User: The target is the Ner winged helix-turn-helix DNA-binding domain-containing protein from Gammaproteobacteria.

Target sequence: MMQQDWQSADIIAALKKRGTLLTAVSRNAGLASSTLTNALNRRWPKGERLIAEALGIAPEQIWPSRYR

Starting antibody Fv, numbered sequentially along each chain: VH: QVQLVQSGAEVKKPGASVKVSCKASGYTSTYGIVHWVRQAPGQGLEWMGTILTGSGKANYAQKFQGRVSMTRDTSTSTVYMELSSLRYEDTAVYYCAREDRYVPPIPGGWHIKKEVYWGQGTLVTVSS VL: QSVLTQPASVSGSPGQSITISCTGTSSDDMIFDYVSWYQQHPGKAPKLMIYEVSKRQSGVSSRFSGSKSGNTASLTISGLQAEDEADYYCFSVLSDFQYVFGGGTKLTVL

Structure prediction before any mutation:
């Protein structure tokens, strides 16, 4: 319960460490390159799952506040 | 403790297909990453592809594009790798390796920890 | 032909230190921030020793350490023991969920 949501910068950095980018994850999912940015700013379960799968962790570990 | 159990050894003829299963027991996670890796006799490890257990999305090494298919069945915690149009050089031990990642609850930051579990390997022999 | 080049073999005596190199052909150092090292004994599945260049996996001896300089990652084993005799593979992600093993290095303990 004490965990905070990751900052957007932490999400972007974690993706880069895995050899990818948010825009690449978006395109691989058949979305416009910038569309997954919306998941950084607001609740969007599909976009959150795509980012989470790219990182290999559950989305509630990235955004605890969104999955209460 | 996660354990991965693979299906048994197979003998196939050139041109046939083989489907190897990899069942996880113990802990199950929605957001796992499973690699398929093979090793021909006396050779090194060769990455074939990944499948994300959550979405079922697979990514294949270019060498196997068009011949390999990776799928999963979430209800049985099993992933599958199917290799078609088998050749003699496809004789190898085929491994599944599951990467589980998690963020431990620690103050002041985030860290992704990683655990990797390997199946016992499945020998596939391609012979006339 | 692997994008990650390792020496085919290295050897050392018990108690010595050895280093196994893993060199990429890319100049982009970000790809090498995610290098892992696997140990494989004959007839067994590989075992993860080091991930993210230098992080030791749980249960792995502190004799094993990893580092990176430029496009070369290194696995160092200090205080060599007979059980360290094995094949060692570097492993990394290149881009967009594309992964690669190095060609492998056979470590012999003399």
């Amino acid at each position: 319960m004490m965990q905070q949501d990751w900052q957007s910068a932490d999400i972007i950095a974690a993706l880069k460490k895995r050899g990818t980018l948010l825009t690449a994850v978006s395109r691989n999912a058949g979305l416009a390159s910038s569309t997954l940015t919306n998941a950084l700013n607001r609740r969007w379960p599909k976009g959150e799952r795509l980012i989470a799968e790219a990182l290999g962790i559950a989305p509630e570990q990235i955004w605890p506040s969104r999955y209460r | 403790q996660v354990q991965l159990v693979q299906s048994g050894a197979e003998v196939k003829k050139p041109g046939a297909s083989v489907k190897v299963s990899c069942k996880a027991s113990g802990y199950t996670s929605t957001y796992g990453i499973v690699h398929w890796v093979r090793q021909a006799p006396g050779q090194g490890l060769e990455w074939m592809g990944t499948i994300l257990t959550g979405s079922g999305k697979a990514n294949y090494a270019q060498k196997f594009q068009g011949r390999v298919s990776m799928t999963r069945d979430t209800s049985t915690s099993t992933v599958y790798m199917e290799l078609s149009s088998l050749r003699y050089e496809d004789t190898a031990v085929y491994y599944c390796a599951r990467e589980d990642r998690y963020v431990p609850p620690i103050p002041g930051g985030w860290h992704i920890k990683k655990e990797v579990y390997w199946g016992q390997g499945t020998l596939v022999t391609v012979s006339s | 032909q692997s994008v990650l080049t390792q020496p085919a073999s290295v050897s050392g005596s018990p108690g010595q230190s050895i280093t196994i190199s893993c060199t990429g052909t890319s100049s982009d150092d970000m790809i090498f921030d995610y290098v892992s090292w696997y140990q494989q004994h004959p007839g067994k599945a590989p075992k993860l020793m080091i991930y993210e260049v230098s992080k030791r996996q749980s249960g792995v001896s502190s004799r094993f350490s990893g580092s990176k300089s430029g496009n070369t990652a290194s696995l160092t084993i200090s205080g060599l023991q007979a059980e360290d005799e094995a094949d060692y593979y570097c492993f990394s992600v290149l881009s967009d969920f594309q992964y690669v093993f190095g060609g492998g290095t056979k470590l012999t303990v003399l």

Expert: Every structure and every statement about binding here comes from computation, not from experiment.

User: What does heavy-chain p.Lys114Leu do?

Expert: It scores above the starting design and becomes the incumbent. Neither lysine nor leucine at this CDR-H3 position holds a steady contact with the target. Elsewhere, light-chain Asp33 comes to rest against target Lys17, while heavy-chain Arg101 leaves target Gly56. The benefit may be indirect, perhaps through the shape of the loop.

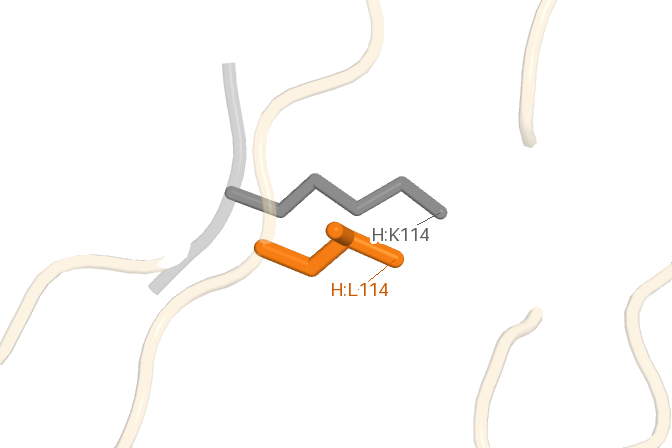
Heavy-chain p.Lys114Leu, with the old side chain gray and the new one orange; target residues, blue in these close-ups, are too distant to appear here. Throughout, dashed lines are the polar contacts of just the one model drawn; the text goes by what most predictions agree on, which may be fewer bonds.

User: And light-chain p.Phe97Tyr, in CDR-L3?

Expert: This mutant scores below the incumbent. Phe97 lies against target Asn28, whereas tyrosine only grazes target Arg18 and Ala54. Light-chain Asp96 gains a backbone hydrogen bond to target Gly19, but light-chain Asp33 and Tyr34 lose their packing with target Lys17 and Arg18, respectively. The added hydroxyl may force the ring to shift, so phenylalanine stays.

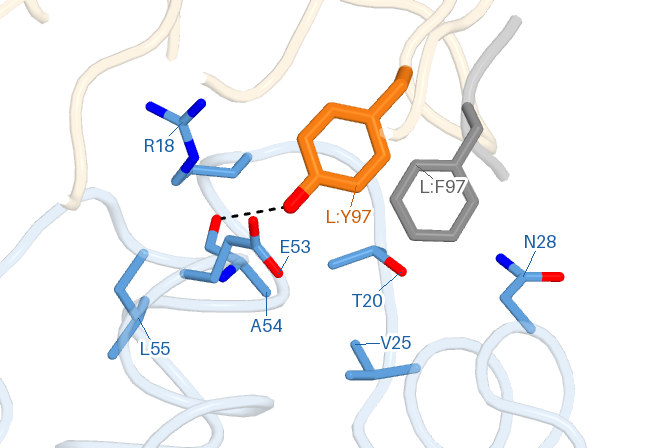
Light-chain p.Phe97Tyr, with target residues including Arg18, Asn28 and Ala54.

User: What about heavy-chain p.Tyr102Pro together with p.Gly109Ser?

Expert: The pair is predicted to be damaging and is dropped. In the incumbent's CDR-H3, Tyr102 just brushes target Gln61, and Gly109 target Gln3. The mutant cannot be placed reliably on the target. Adding a proline and removing a glycine both restrict the backbone, which could distort the loop, but their effects cannot be separated.

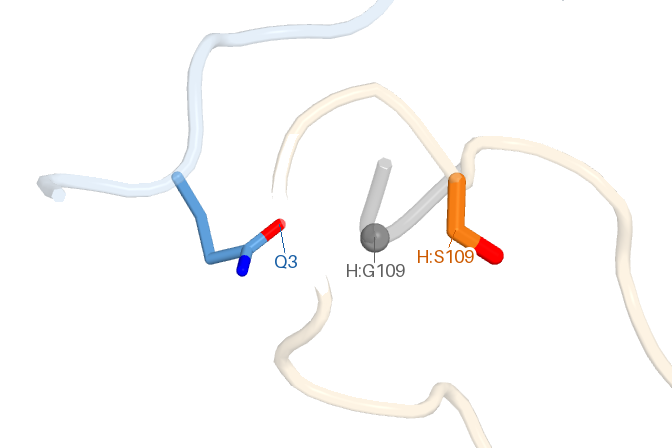
Heavy-chain p.Gly109Ser near target Gln3, with the mutant laid onto the earlier design's pose.

User: How does light-chain p.Tyr34Leu fare?

Expert: It scores below the incumbent, so tyrosine remains. This CDR-L1 ring nestles against Lys17 and Arg18 in a target helix, and with leucine the binding mode becomes uncertain. An aromatic face suits long, positively charged side chains, and a smaller aliphatic group probably covers them less well.

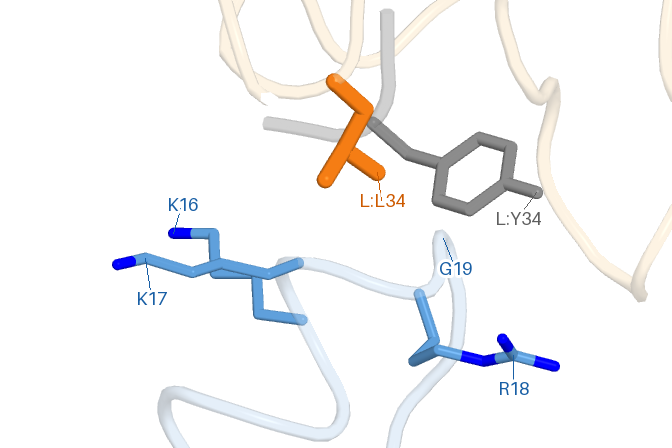
Light-chain p.Tyr34Leu beside target Lys16, Lys17, Arg18 and Gly19.

User: What happens with heavy-chain p.Tyr31Lys?

Expert: The mutant scores far below the incumbent and is discarded. Tyr31, in CDR-H1, spreads across target Ala52, Glu53, Gly56, Ile57, Ala58 and Pro59, where a helix ends and the chain turns. With lysine, no dependable arrangement of the complex emerges. This largely nonpolar patch appears to favor a broad ring over a flexible, charged chain, even with a glutamate nearby.

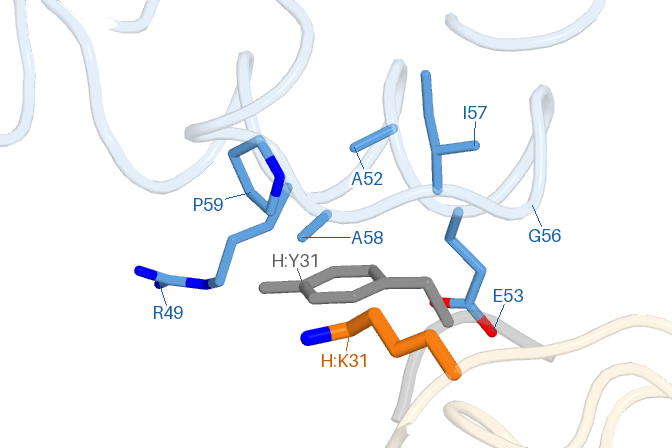
Heavy-chain p.Tyr31Lys, with target residues including Glu53, Ile57 and Pro59.

User: And light-chain p.Phe32Leu?

Expert: It is predicted to be damaging, and Phe32 stays. The CDR-L1 phenylalanine sits against target Lys16 and Gly19, while leucine keeps no consistent contact. A salt bridge appears between light-chain Glu52 and target Lys17, but light-chain Tyr34 slips off target Arg18. Hydrophobicity alone seems insufficient here, and the ring's reach and flatness probably matter.

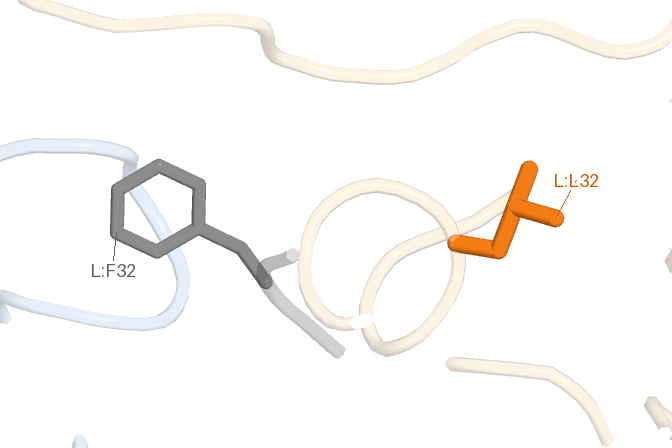
Light-chain p.Phe32Leu, with the old binder laid onto the new pose and no target residue near enough to draw.

User: What does heavy-chain p.Leu52Ile give?

Expert: A mutant that scores below the incumbent and is set aside. Leu52, in CDR-H2, only skims target Glu53, yet with isoleucine the position of the antibody becomes doubtful. So faint a contact does not explain the result. Branching closer to the backbone might disturb the loop.

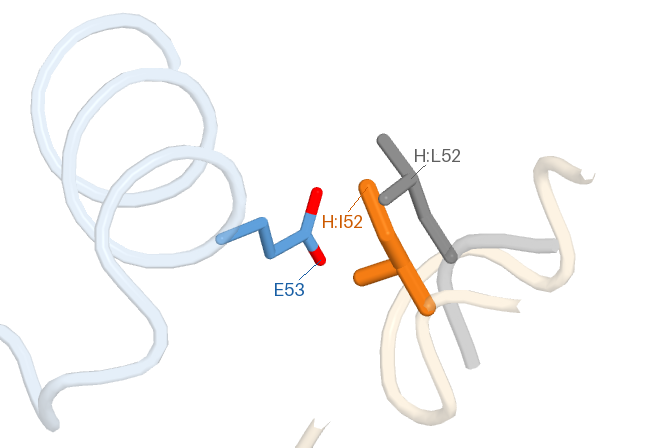
Heavy-chain p.Leu52Ile next to target Glu53.

User: How about heavy-chain p.Ser55Thr, in the same loop?

Expert: The substitution is predicted to be damaging, so serine is retained. Ser55 hydrogen-bonds to target Glu53 through both backbone and side chain, whereas threonine merely leans on it. Heavy-chain Val103 also loses target Gln61, although the salt bridge from light-chain Glu52 to target Lys17 forms. Threonine keeps a hydroxyl, but its extra methyl likely spoils the hydrogen-bonding geometry.

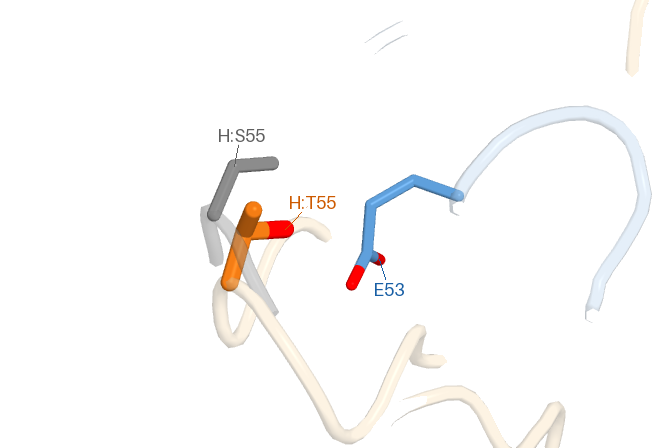
Heavy-chain p.Ser55Thr next to target Glu53.

User: What if heavy-chain p.Tyr31His is combined with heavy-chain p.Thr53Gly?

Expert: That mutant scores far below the incumbent, and neither substitution is kept. Its placement is unreliable, so no new contacts can be assigned. Thr53, in CDR-H2, has no stable target contact, while Tyr31 covers the patch around target Ile57 and Pro59. A smaller, more polar ring failing there would fit the lysine result, but the glycine could also contribute by loosening its loop.

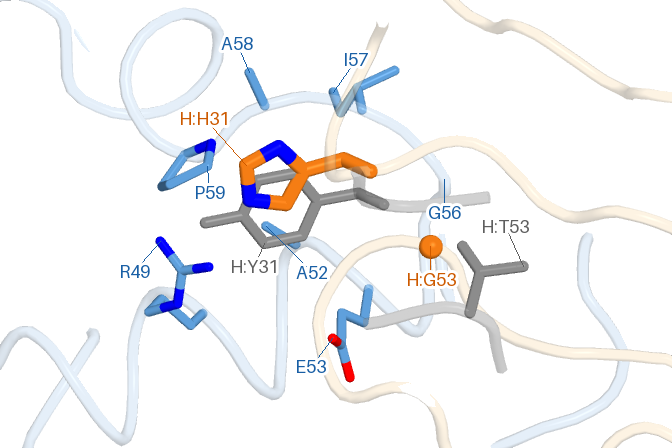
Heavy-chain p.Tyr31His and p.Thr53Gly, with target residues including Glu53, Ile57 and Pro59.

User: And heavy-chain p.Asp100Tyr?

Expert: It scores below the incumbent, leaving Asp100 in place. The CDR-H3 aspartate does not consistently meet the target, and tyrosine makes only a glancing contact with target Gly56. Meanwhile, heavy-chain Tyr31 loses that glycine, heavy-chain Val103 loses target Gln61, and light-chain Asp33 loses target Lys17. The bulky ring seems to displace more packing than it supplies.

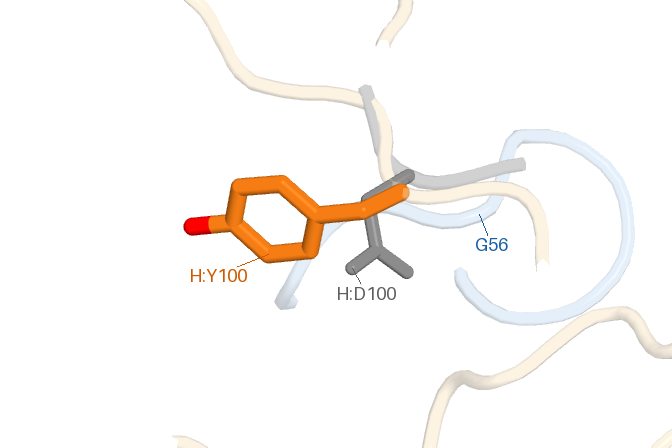
Heavy-chain p.Asp100Tyr near target Gly56.

User: What comes of heavy-chain p.Thr53Asp with light-chain p.Phe32Asp?

Expert: The combination is predicted to be severely damaging and is abandoned. No trustworthy complex is obtained. Thr53 has no steady contact to lose, but the Phe32 ring that rests on target Lys16 and Gly19 is gone. As with leucine, its removal is a plausible cost, and a negative charge near the lysine brings no apparent rescue. The heavy-chain aspartate may share the blame.

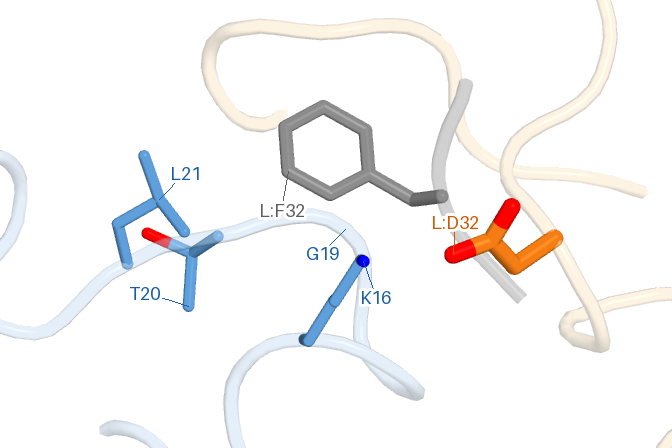
Light-chain p.Phe32Asp beside target Lys16, Gly19, Thr20 and Leu21.

User: What about heavy-chain p.Ile106Pro with p.Trp110Pro, both in CDR-H3?

Expert: This pair is predicted to be advantageous, and the mutant becomes the incumbent. Trp110 touches the target in the starting model but has no steady contact once Leu114 is present. Pro110 settles against target Trp6 and Asp10. Ile106 grazes target Gln3, and Pro106 holds no lasting contact.

Light-chain Phe97 also gains target Val25, while heavy-chain Ile112 loses target Ile57 and light-chain Asp33 and Tyr34 lose target Lys17. Proline stacks well on tryptophan, and both prolines may stiffen the long loop, but neither can be credited alone.

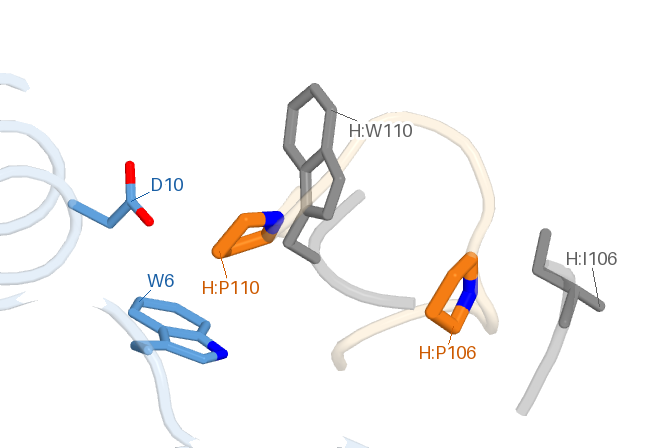
Heavy-chain p.Trp110Pro and p.Ile106Pro, with target Trp6 and Asp10.

User: How does heavy-chain p.Leu52Ile behave in this background?

Expert: Again it scores below the incumbent, and leucine stays. Isoleucine presses on target Glu53 where leucine only skims it, but heavy-chain Ser55 loses its hydrogen bonds to that glutamate, and heavy-chain Ile33 leaves target Gly56. Heavy-chain Pro106 and Ile112 gain target Met1 and Ile57, respectively, and light-chain Glu52 forms its salt bridge with target Lys17. As with Thr55, closer packing on the glutamate seems a poor trade for hydrogen bonds.

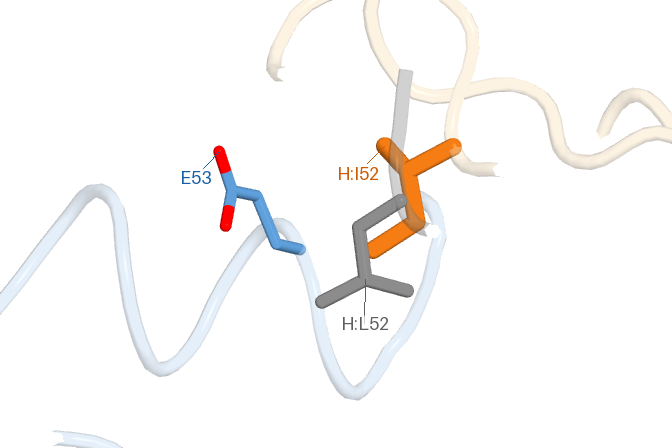
Heavy-chain p.Leu52Ile beside target Glu53.

User: And heavy-chain p.Ile33Phe with light-chain p.Asp96Asn?

Expert: The mutant scores above the incumbent and replaces it. In CDR-H1, Phe33 meets target Arg18 and Gly56, just as isoleucine does. In CDR-L3, Asp96 brushes target Arg27, while asparagine has no persistent contact. Heavy-chain Pro106 gains target Gln3, heavy-chain Ile112 regains target Ile57, and light-chain Tyr34 regains target Lys17, though heavy-chain Lys57 stops packing against target Asn28. An aromatic ring may suit the arginine better, but neither substitution is assessed alone.

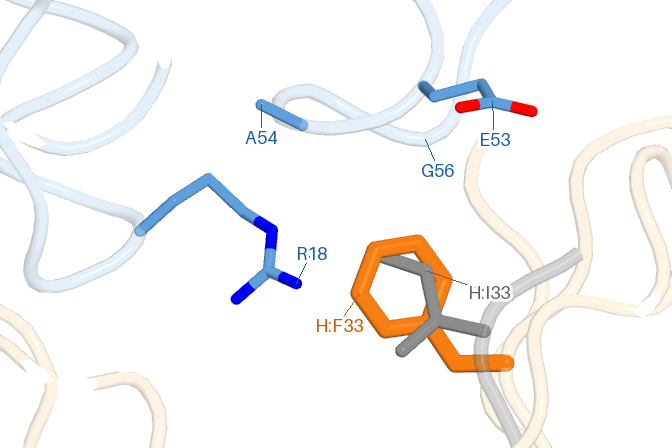
Heavy-chain p.Ile33Phe, with target Arg18, Glu53, Ala54 and Gly56.

User: What does heavy-chain p.Pro107Ser do?

Expert: It is predicted to be advantageous and is carried forward. Pro107, in CDR-H3, has no steady partner on the target, whereas serine hydrogen-bonds to Gln3 near the target's amino terminus. A small polar side chain suits glutamine's amide, so that bond plausibly explains the gain.

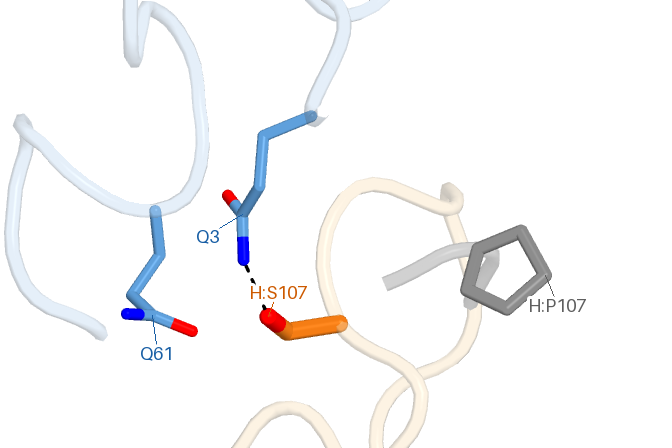
Heavy-chain p.Pro107Ser with target Gln3 and Gln61, the old binder laid onto the new pose.

User: Which design is best overall?

Expert: The one carrying heavy-chain p.Ile33Phe, p.Ile106Pro, p.Pro107Ser, p.Trp110Pro and p.Lys114Leu, plus light-chain p.Asp96Asn. It scores far above the start, and its interface is predicted with confidence.

Its sequence: VH: QVQLVQSGAEVKKPGASVKVSCKASGYTSTYGFVHWVRQAPGQGLEWMGTILTGSGKANYAQKFQGRVSMTRDTSTSTVYMELSSLRYEDTAVYYCAREDRYVPPPSGGPHIKLEVYWGQGTLVTVSS VL: QSVLTQPASVSGSPGQSITISCTGTSSDDMIFDYVSWYQQHPGKAPKLMIYEVSKRQSGVSSRFSGSKSGNTASLTISGLQAEDEADYYCFSVLSNFQYVFGGGTKLTVL

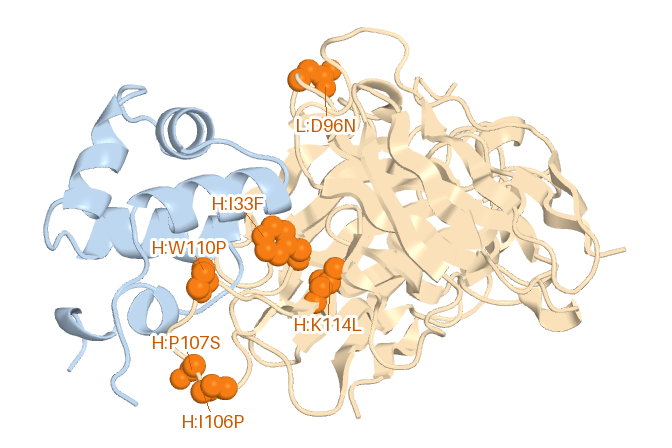
The whole final complex, with the target pale blue, the binder pale orange and side chains that differ from the start as orange spheres.

User: What does this target want from a binder?

Expert: The predictions favor aromatic rings on two patches. Heavy-chain Tyr31 covers the target from Gly56 to Pro59, and light-chain Phe32 and Tyr34 cover it from Lys16 to Leu21. Heavy-chain Phe33 spans the patches, touching target Arg18 and Gly56, and light-chain Phe97 lies on target Thr20 and Ala24.

At target Glu53, they favor hydrogen bonds from heavy-chain Ser55, with leucine at heavy-chain position 52. In CDR-H3, they favor Ser107 bonding to target Gln3, and the best design has compact nonpolar Pro110 and Ile112 against target Trp6.

The modelled results argue against smaller or charged replacements for heavy-chain Tyr31 and light-chain Phe32, leucine for light-chain Tyr34, beta-branched residues at heavy-chain positions 52 and 55, and tyrosine at heavy-chain 100 or light-chain 97. A new salt bridge to target Lys17 is not predicted to make up for lost ring packing or lost hydrogen bonds to target Glu53.